The starting design was a nanobody (VHH) set against a Uma2 family endonuclease from Micromonosporaceae, with all three CDR loops on a surface made of helices, strands and loops.

Target: MVALEEECPDDYDVTQAVEVRINRTRSFIPDVLVTTSTAAAREPSRYEAHEVVLAVEIVSPSTRSIDRVLKPTLYAQAGIPFYWRIEVEDDGLVVHTYKIDAVNEVYLETGRWTKFVDTGEPFPVNLSVDRITPRRR

Starting nanobody: DVQLVESGGGLVQPGGSLRLSCAASESIASIPQLAWYRQGPGEQRELVAVIINPRLKQYADSVKGRFTISRDNAKNMVYLLMSNLRPEDTAVYYCNRRSGSPWGQGTQVTVSS

Here is the predicted structure of the unmutated complex.
């Protein structure tokens, strides 16, 4: 979170542990969110999906595959434009970055990053993967 | 809730052009993406175009190369420039944010010779 906040332009705000309403019956709490600064200035207890620019999920070893498929499927259906998935793979932590295909309501992978996330979306970002990752237990 | 009011529809010949406008009742600066949808007779409403900040625009395959979405946050306006119109573009057009907002009245576009 801190590393992403350092790169975040004034137009956007980075936060953690805030609920996002995906549809009329379902909400999730992404690990990290990026919203517009205007939306964040209201200090909401919950964001609506249309206020979210980026949702970041850190996949835990205990997470079922349905949770790994269900959340990004619902985020894309709600129109959240950017999505990052962080998980442990063969070579350590990996960040997968995605952008929305709004017409088909699915995410398209834009990168797989093992050392640095280097992307221009949602804004210019160059972050070391180890600065994003949670502490090991 | 933000209200979004569509205008600029009308009757046009095939090959013609129209620009649709969408006026917002409050600031759209807090809304990271805005979209145009359309609903033809007896059809489901479908996404036509979306704009996610100035850098990302996406279009349905049926309108790529012919339609252009834009937004002007200072004026609280969203636009859809439609070119080379075809009879199958006949529909009521709506603007909205991607989820959770009430639909406006829409604006009718009719493409007929």

Numbering is sequential along each chain and follows no antibody scheme. Every structure and outcome here was computed, and none was tested by experiment.

In the binder's CDR1, P32 rested on target T36 and V53, and Q33 hydrogen-bonded to the backbone of target G79. Framework L47 covered target A102 and V103. In CDR2, V50 met target A102, I52 and L56 lay on the target's P81 and F82 patch, and Q58 hydrogen-bonded to the target backbone at I100 and A102. In CDR3, R97 leaned on target H50, while R98 lay against target G79 and formed a salt bridge with E105. Each design was made from, and compared with, the best so far, called the parent sequence.

## Design 1: S30T/R98K

Binder S30 had grazed target T36 and T38, and R98 had paired with target E105. The replacements were predicted to diminish binding. No reliable pose emerged, so the cause was unclear, but keeping a hydroxyl and a positive charge was not enough.

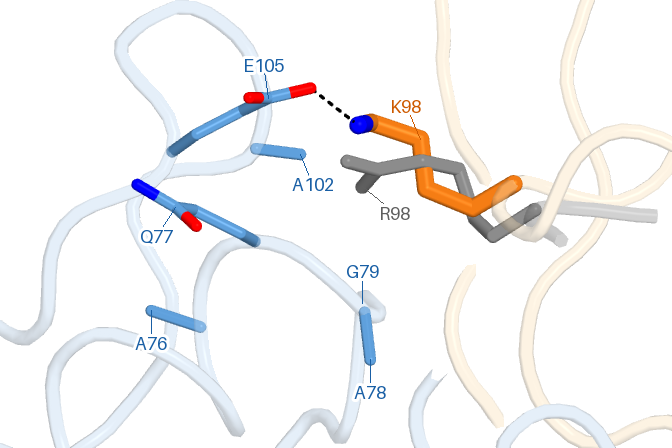
R98K near target G79 and E105, with the old side chain gray, the new one orange and target residues blue. Only one of the repeated predictions is pictured each time, with dashes for its possible hydrogen bonds; some don't hold up in repeat predictions, and the text doesn't count them.

## Design 2: L56H/Y59L

Binder L56 had rested on target F82, while Y59 only brushed target V103. This design scored below the parent sequence. Its placement was uncertain, though polar histidine may suit a phenyl ring less well than an aliphatic side chain does.

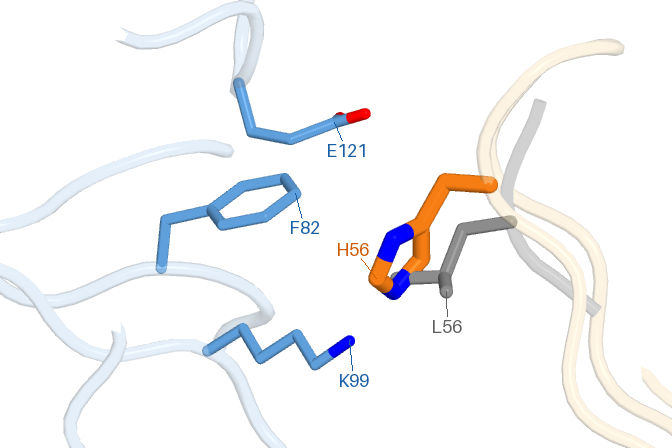
L56H beside target F82, K99 and E121.

## Design 3: S30R/Y59H/S99I

All three binder residues had made glancing contacts: S30 with target T36 and T38, Y59 with V103, and S99 with A49, H50 and A78. The combination was computed to be strongly unfavorable. Without a dependable pose, the loss could not be traced to any contact.

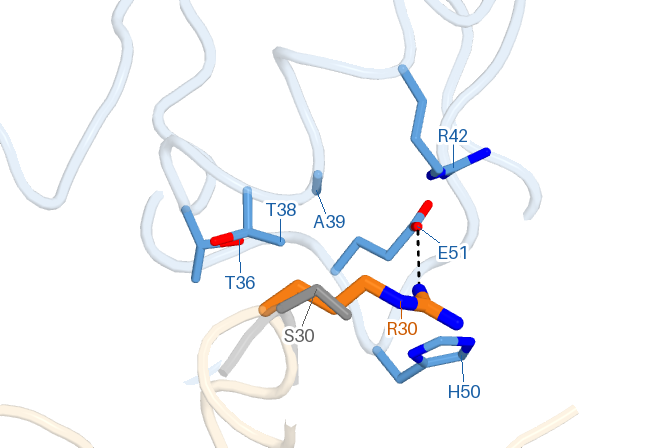
S30R among target T36, T38, R42 and E51.

## Design 4: A29S/S30A/Q58G

Binder A29 had no stable partner and S30 only faint ones, whereas Q58 had bonded to the backbone of target I100 and A102. The design was predicted to bind far worse. It could not be placed reliably, but glycine has no side chain to offer hydrogen bonds, making Q58G a plausible cause.

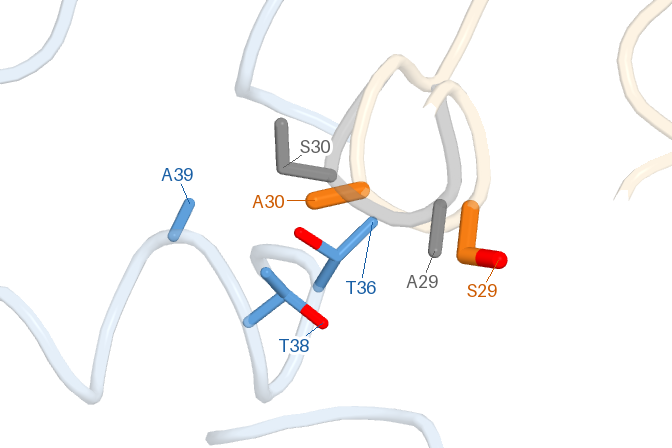
S30A and A29S, laid onto the earlier design's pose, near target T36, T38 and A39.

## Design 5: A29T/S99Y

Binder A29 had lacked a steady contact, and S99 had skimmed target A49, H50 and A78. Enlarging both was computed to be unfavorable. The modelled complex was too uncertain to show why.

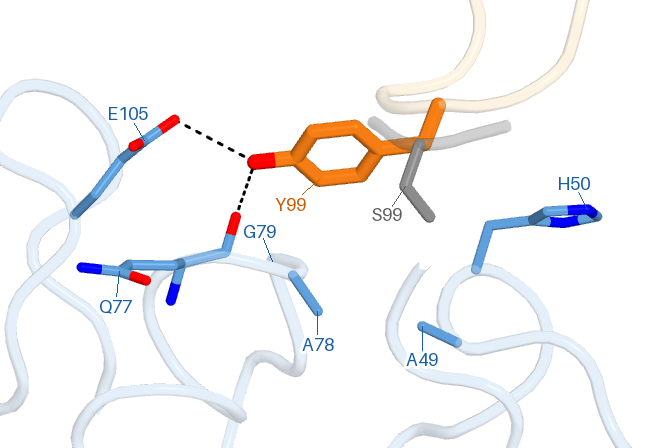
S99Y near target H50, Q77 and A78.

## Design 6: V50I/I52F/R98T

Binder V50 had touched target A102, I52 had covered P81 and F82, and R98 had engaged G79 and E105. The result scored below the parent sequence, which remained the starting design. No trustworthy pose was found; threonine may have given up the salt bridge while offering little packing in exchange.

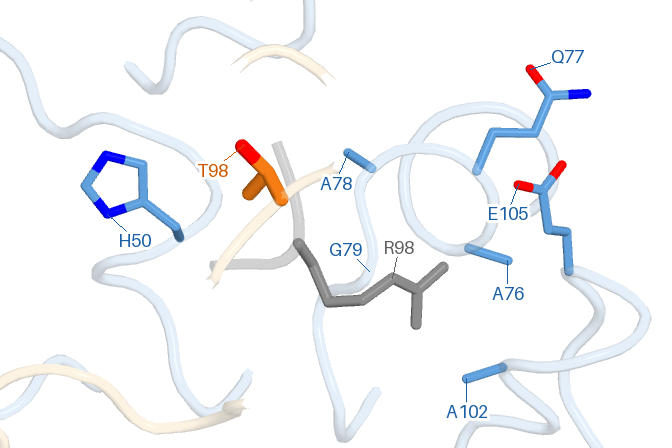
R98T with target G79, A102 and E105.

## Design 7: P32V/L56I/R98F

Binder P32 had sat on target T36 and V53, L56 on F82, and R98 on G79 with its bridge to E105. These replacements were predicted to boost binding greatly, and all three entered the parent sequence.

V32 formed a backbone-to-backbone hydrogen bond with target H50 and nestled against H50, E51, V52, V53 and P81. I56 touched target F82 and E121, and F98 spread over A78, G79, A102 and E105. Binder A29 and S30 also settled onto target T38 and A39, respectively. Unlike proline, valine has a backbone NH to donate, which may have helped seat CDR1, while the phenyl ring plausibly made up for the salt bridge through packing. No replacement was tested alone.

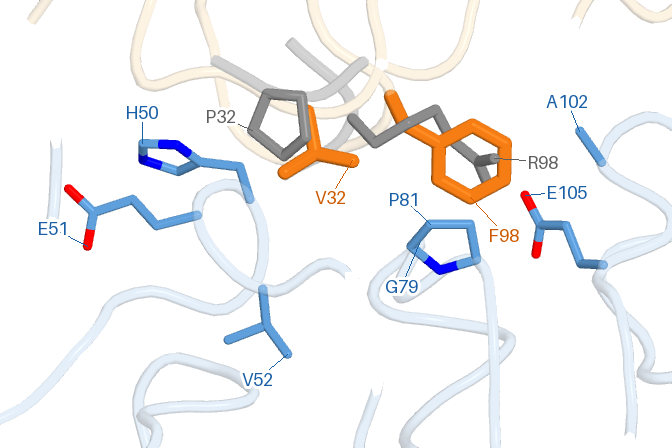
P32V and R98F with target H50, E51, V52, G79, P81 and A102.

## Design 8: N53D/F98M

Binder N53 had made a backbone hydrogen bond to target Y12, and F98 had covered A78, G79, A102 and E105. Predicted binding was about unchanged, and the parent sequence was kept. D53 only grazed target Y12 and T36, while M98 held G79 and A102. Another large hydrophobic residue therefore seemed acceptable at 98, although new contacts elsewhere, including binder I31 on target H50, may have offset a loss.

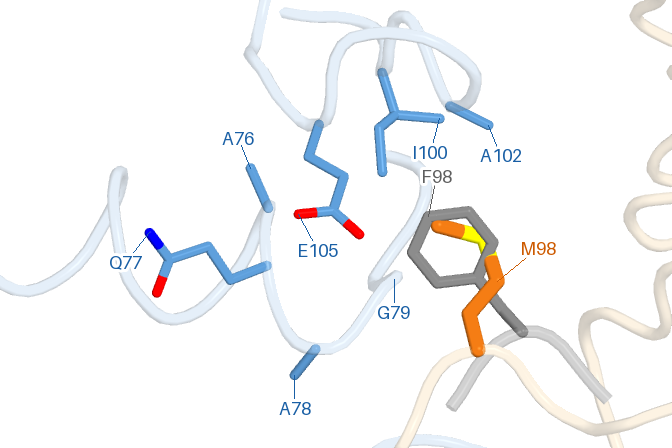
F98M beside target A78, G79 and A102.

## Design 9: I31H/I52L/P54A

Binder I31 had brushed target H50, I52 had rested on P81, and P54 on Y12. The design scored far below the parent sequence. H31 and L52 kept similar contacts, but A54 lost target Y12, and binder V50 left target A102. Looser CDR2 packing may have contributed, though it hardly explained so large a drop.

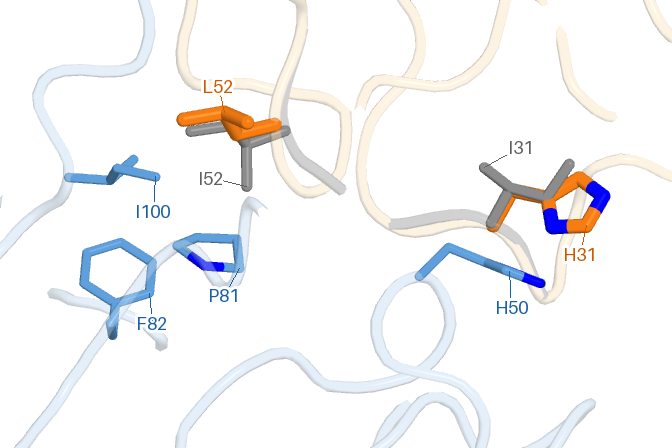
I52L and I31H with target H50, P81 and F82.

## Design 10: A29P/R97W

Binder A29 had lain against target T38, and R97 had both packed against and hydrogen-bonded to target H50. The pair was predicted to diminish binding sharply. P29 merely skimmed target T36 and T38, and W97 stayed on H50 without the hydrogen bond. Either that missing bond or proline's constraint on CDR1 could have been responsible.

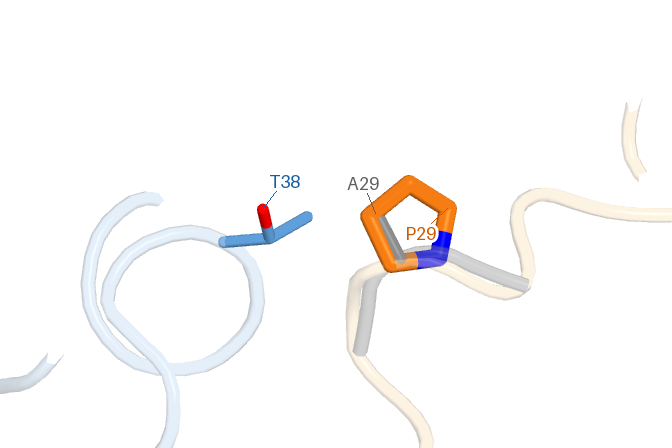
A29P next to target T38.

## Design 11: S30G/I31Y/R97L

Binder S30 had rested on target T38 and A39, I31 had grazed H50, and R97 had bonded to that histidine. This design was predicted to bind worse. Y31 gained packing on target H50, as did binder N53 on Y12, but G30 made only faint contacts and L97 had no steady partner. The losses at 30 and 97 probably outweighed the gains.

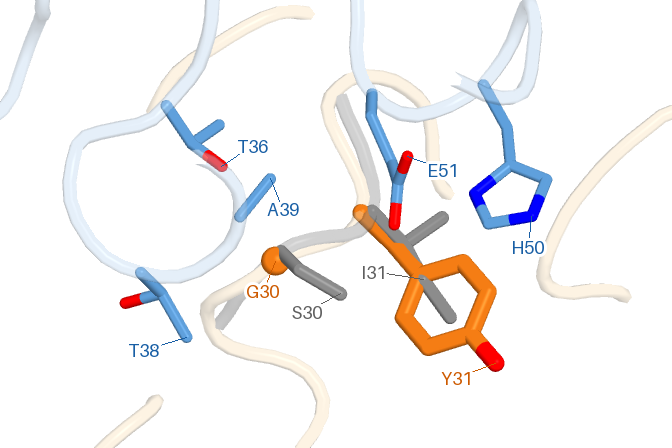
S30G and I31Y near target T38, A39 and H50.

## Design 12: Q33R/Y59D/S99E

Binder Q33 had bonded to the backbone of target G79, while Y59 had lightly touched V103, and S99 had skirted Q77 and A78. The set was computed to be very unfavorable. R33 met G79 without the bond, D59 remained peripheral, and E99 came close to target E48. Repulsion between those carboxylates was a plausible cost, as was binder F98 losing target A102.

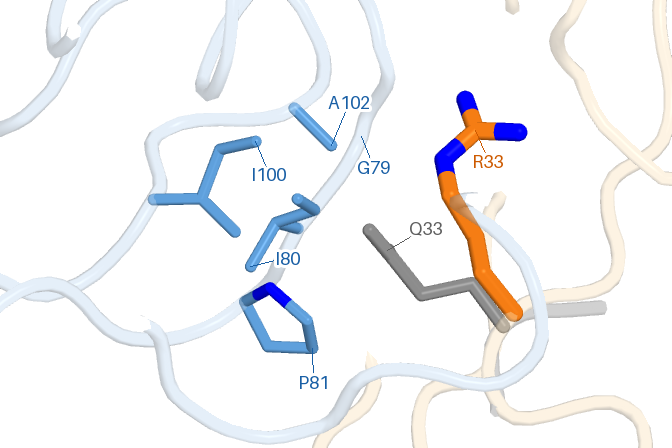
Q33R beside target G79, I80 and P81.

## Design 13: I31V/N53L

Binder I31 had skimmed target H50, and N53 had made its backbone hydrogen bond to Y12. The design scored about level with the parent sequence and was not carried forward. V31 and L53 touched those same partners only lightly, while binder Q33 gained packing on target G79. As in design 8, the bond to Y12 appeared dispensable.

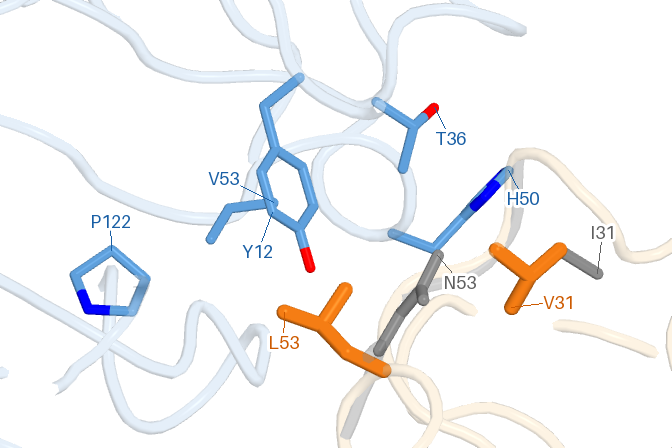
N53L and I31V with target Y12, T36 and H50.

## Design 14: I52E/R97L

Binder I52 had covered target P81, and R97 had hydrogen-bonded to H50. The variant was predicted to bind much worse. Both new residues still met those partners, but the hydrogen bond was gone, and binder I56 lost target E121. Pressing a carboxylate onto nonpolar P81 likely added a penalty for shedding water.

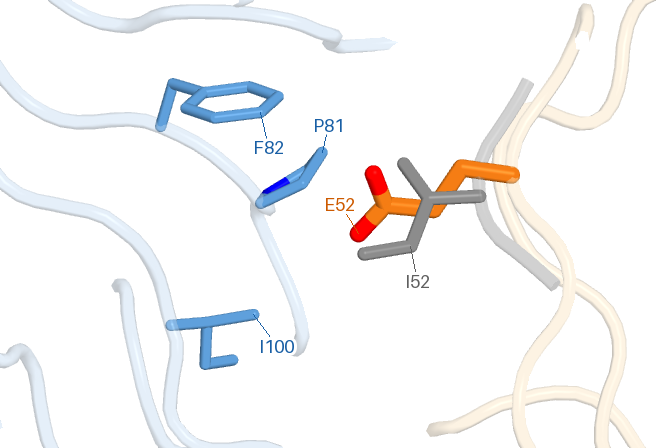
I52E against target P81, F82 and I100.

## Design 15: I31L/I52F

Binder I31 had made slight contact with target H50, and I52 had sat on P81. The replacements were computed to be roughly neutral, leaving the parent sequence in place. L31 packed against H50, and F52 reached both P81 and I100. Binder Q33 gained contacts with target H50 and A78, while V50 lost A102. Position 52 seemed to have room for a ring in this setting, though the added contacts brought no net benefit.

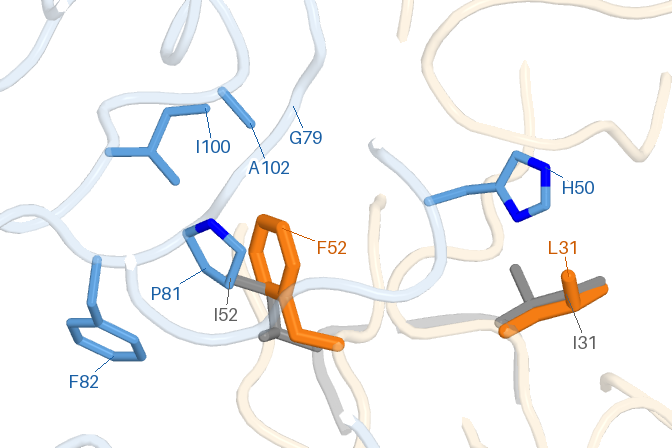
I52F and I31L near target H50, P81 and I100.

## Design 16: Q33A/P54R/S99V

Binder Q33 had bonded to the backbone of target G79, P54 had leaned on Y12, and S99 had brushed Q77 and A78. This design was predicted to bind better and became the parent sequence. A33 had no steady contact, but R54 formed a salt bridge with target D11, V99 packed against A78 and G79, and binder N53 gained packing on Y12. The charge pair and nonpolar contacts together may have more than repaid the lost hydrogen bond.

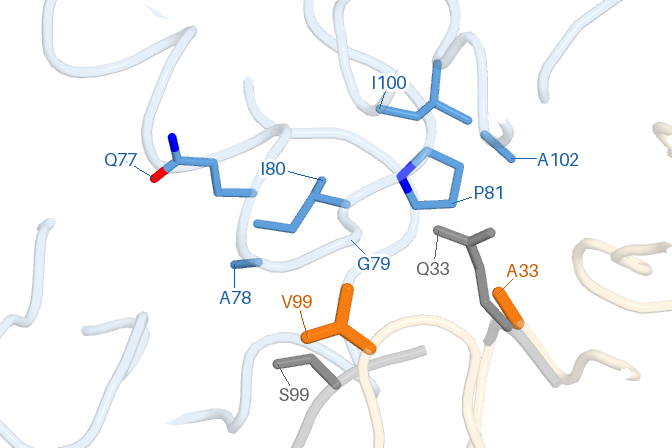
S99V and Q33A with target Q77, A78 and G79.

## Design 17: L34M/N53G

Binder L34 had no stable target contact, while N53 had packed against and hydrogen-bonded to target Y12. The pair was computed to be favorable, and both joined the parent sequence. M34 also lacked a steady partner, G53 only grazed Y12, and binder I31 settled onto target H50. These contacts did not clearly explain the gain; glycine may have eased the turn beside R54, or methionine adjusted the nanobody's interior.

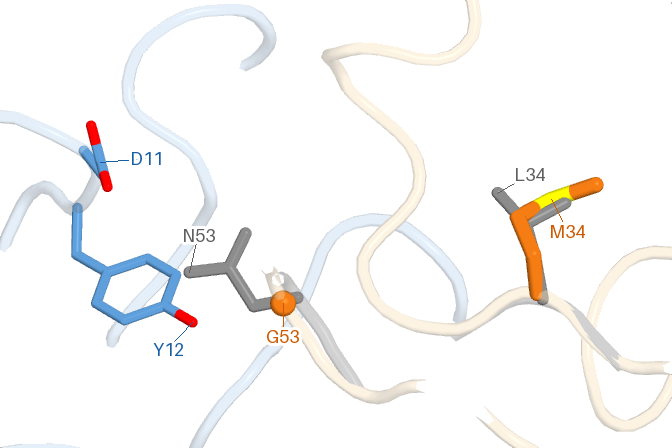
N53G and L34M, shown with target D11 and Y12.

## Design 18: R54Y/F98N/V99Y

Binder R54 had paired with target D11, F98 had covered G79, I100 and A102, and V99 had lain on A78 and G79. The design scored below the parent sequence. Y54 found no steady partner, N98 only brushed target G79, and Y99 just reached Q77. Losing the salt bridge and much of the CDR3 packing was the likely reason.

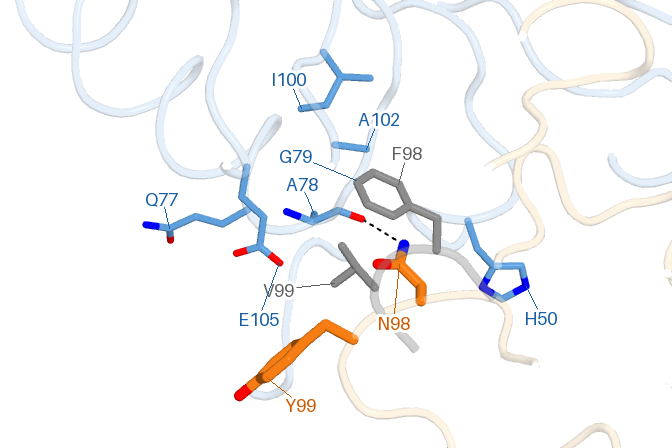
V99Y and F98N near target Q77, G79, I100 and A102.

## What the target wants from a binder

Design 17 was the best overall. It carried P32V/Q33A/L34M/N53G/P54R/L56I/R98F/S99V, had a confidently modelled interface, and was predicted to bind far better than the start.

Final nanobody: DVQLVESGGGLVQPGGSLRLSCAASESIASIVAMAWYRQGPGEQRELVAVIIGRRIKQYADSVKGRFTISRDNAKNMVYLLMSNLRPEDTAVYYCNRFVGSPWGQGTQVTVSS

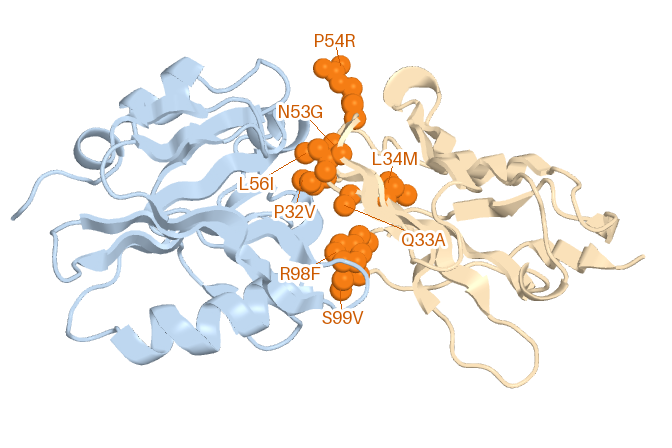
The whole final complex, with the target pale blue, the binder pale orange and side chains that differ from the start as orange spheres.

The predictions favored a largely nonpolar interface with a few well-placed polar contacts, though replacements always came in groups, so individual roles remain inferences. In CDR1, they favored valine at 32, bonded through its backbone to target H50 and packed against H50 to V53 and P81, with small A29 and S30 on target T38 and A39.

In CDR2, they favored hydrophobic residues at 52 and 56 over target P81 and F82, arginine at 54 facing target D11, and glycine at 53. Binder Q58 held the target backbone at I100 and A102, beside the packing of V50 and framework L47. In CDR3, the preferred set was arginine at 97 on target H50, a large hydrophobic residue at 98 over G79 and A102, and compact valine at 99 on A78 and G79. Binder position 31 accepted several aliphatic residues.

The predictions argued against acidic residues at binder 52 or 99, tyrosine at 99, small polar residues at 98 and proline at 29. Every design that replaced binder A29, S30, Q58, Y59 or R97 scored below its parent sequence, so the predictions favored leaving those residues in place.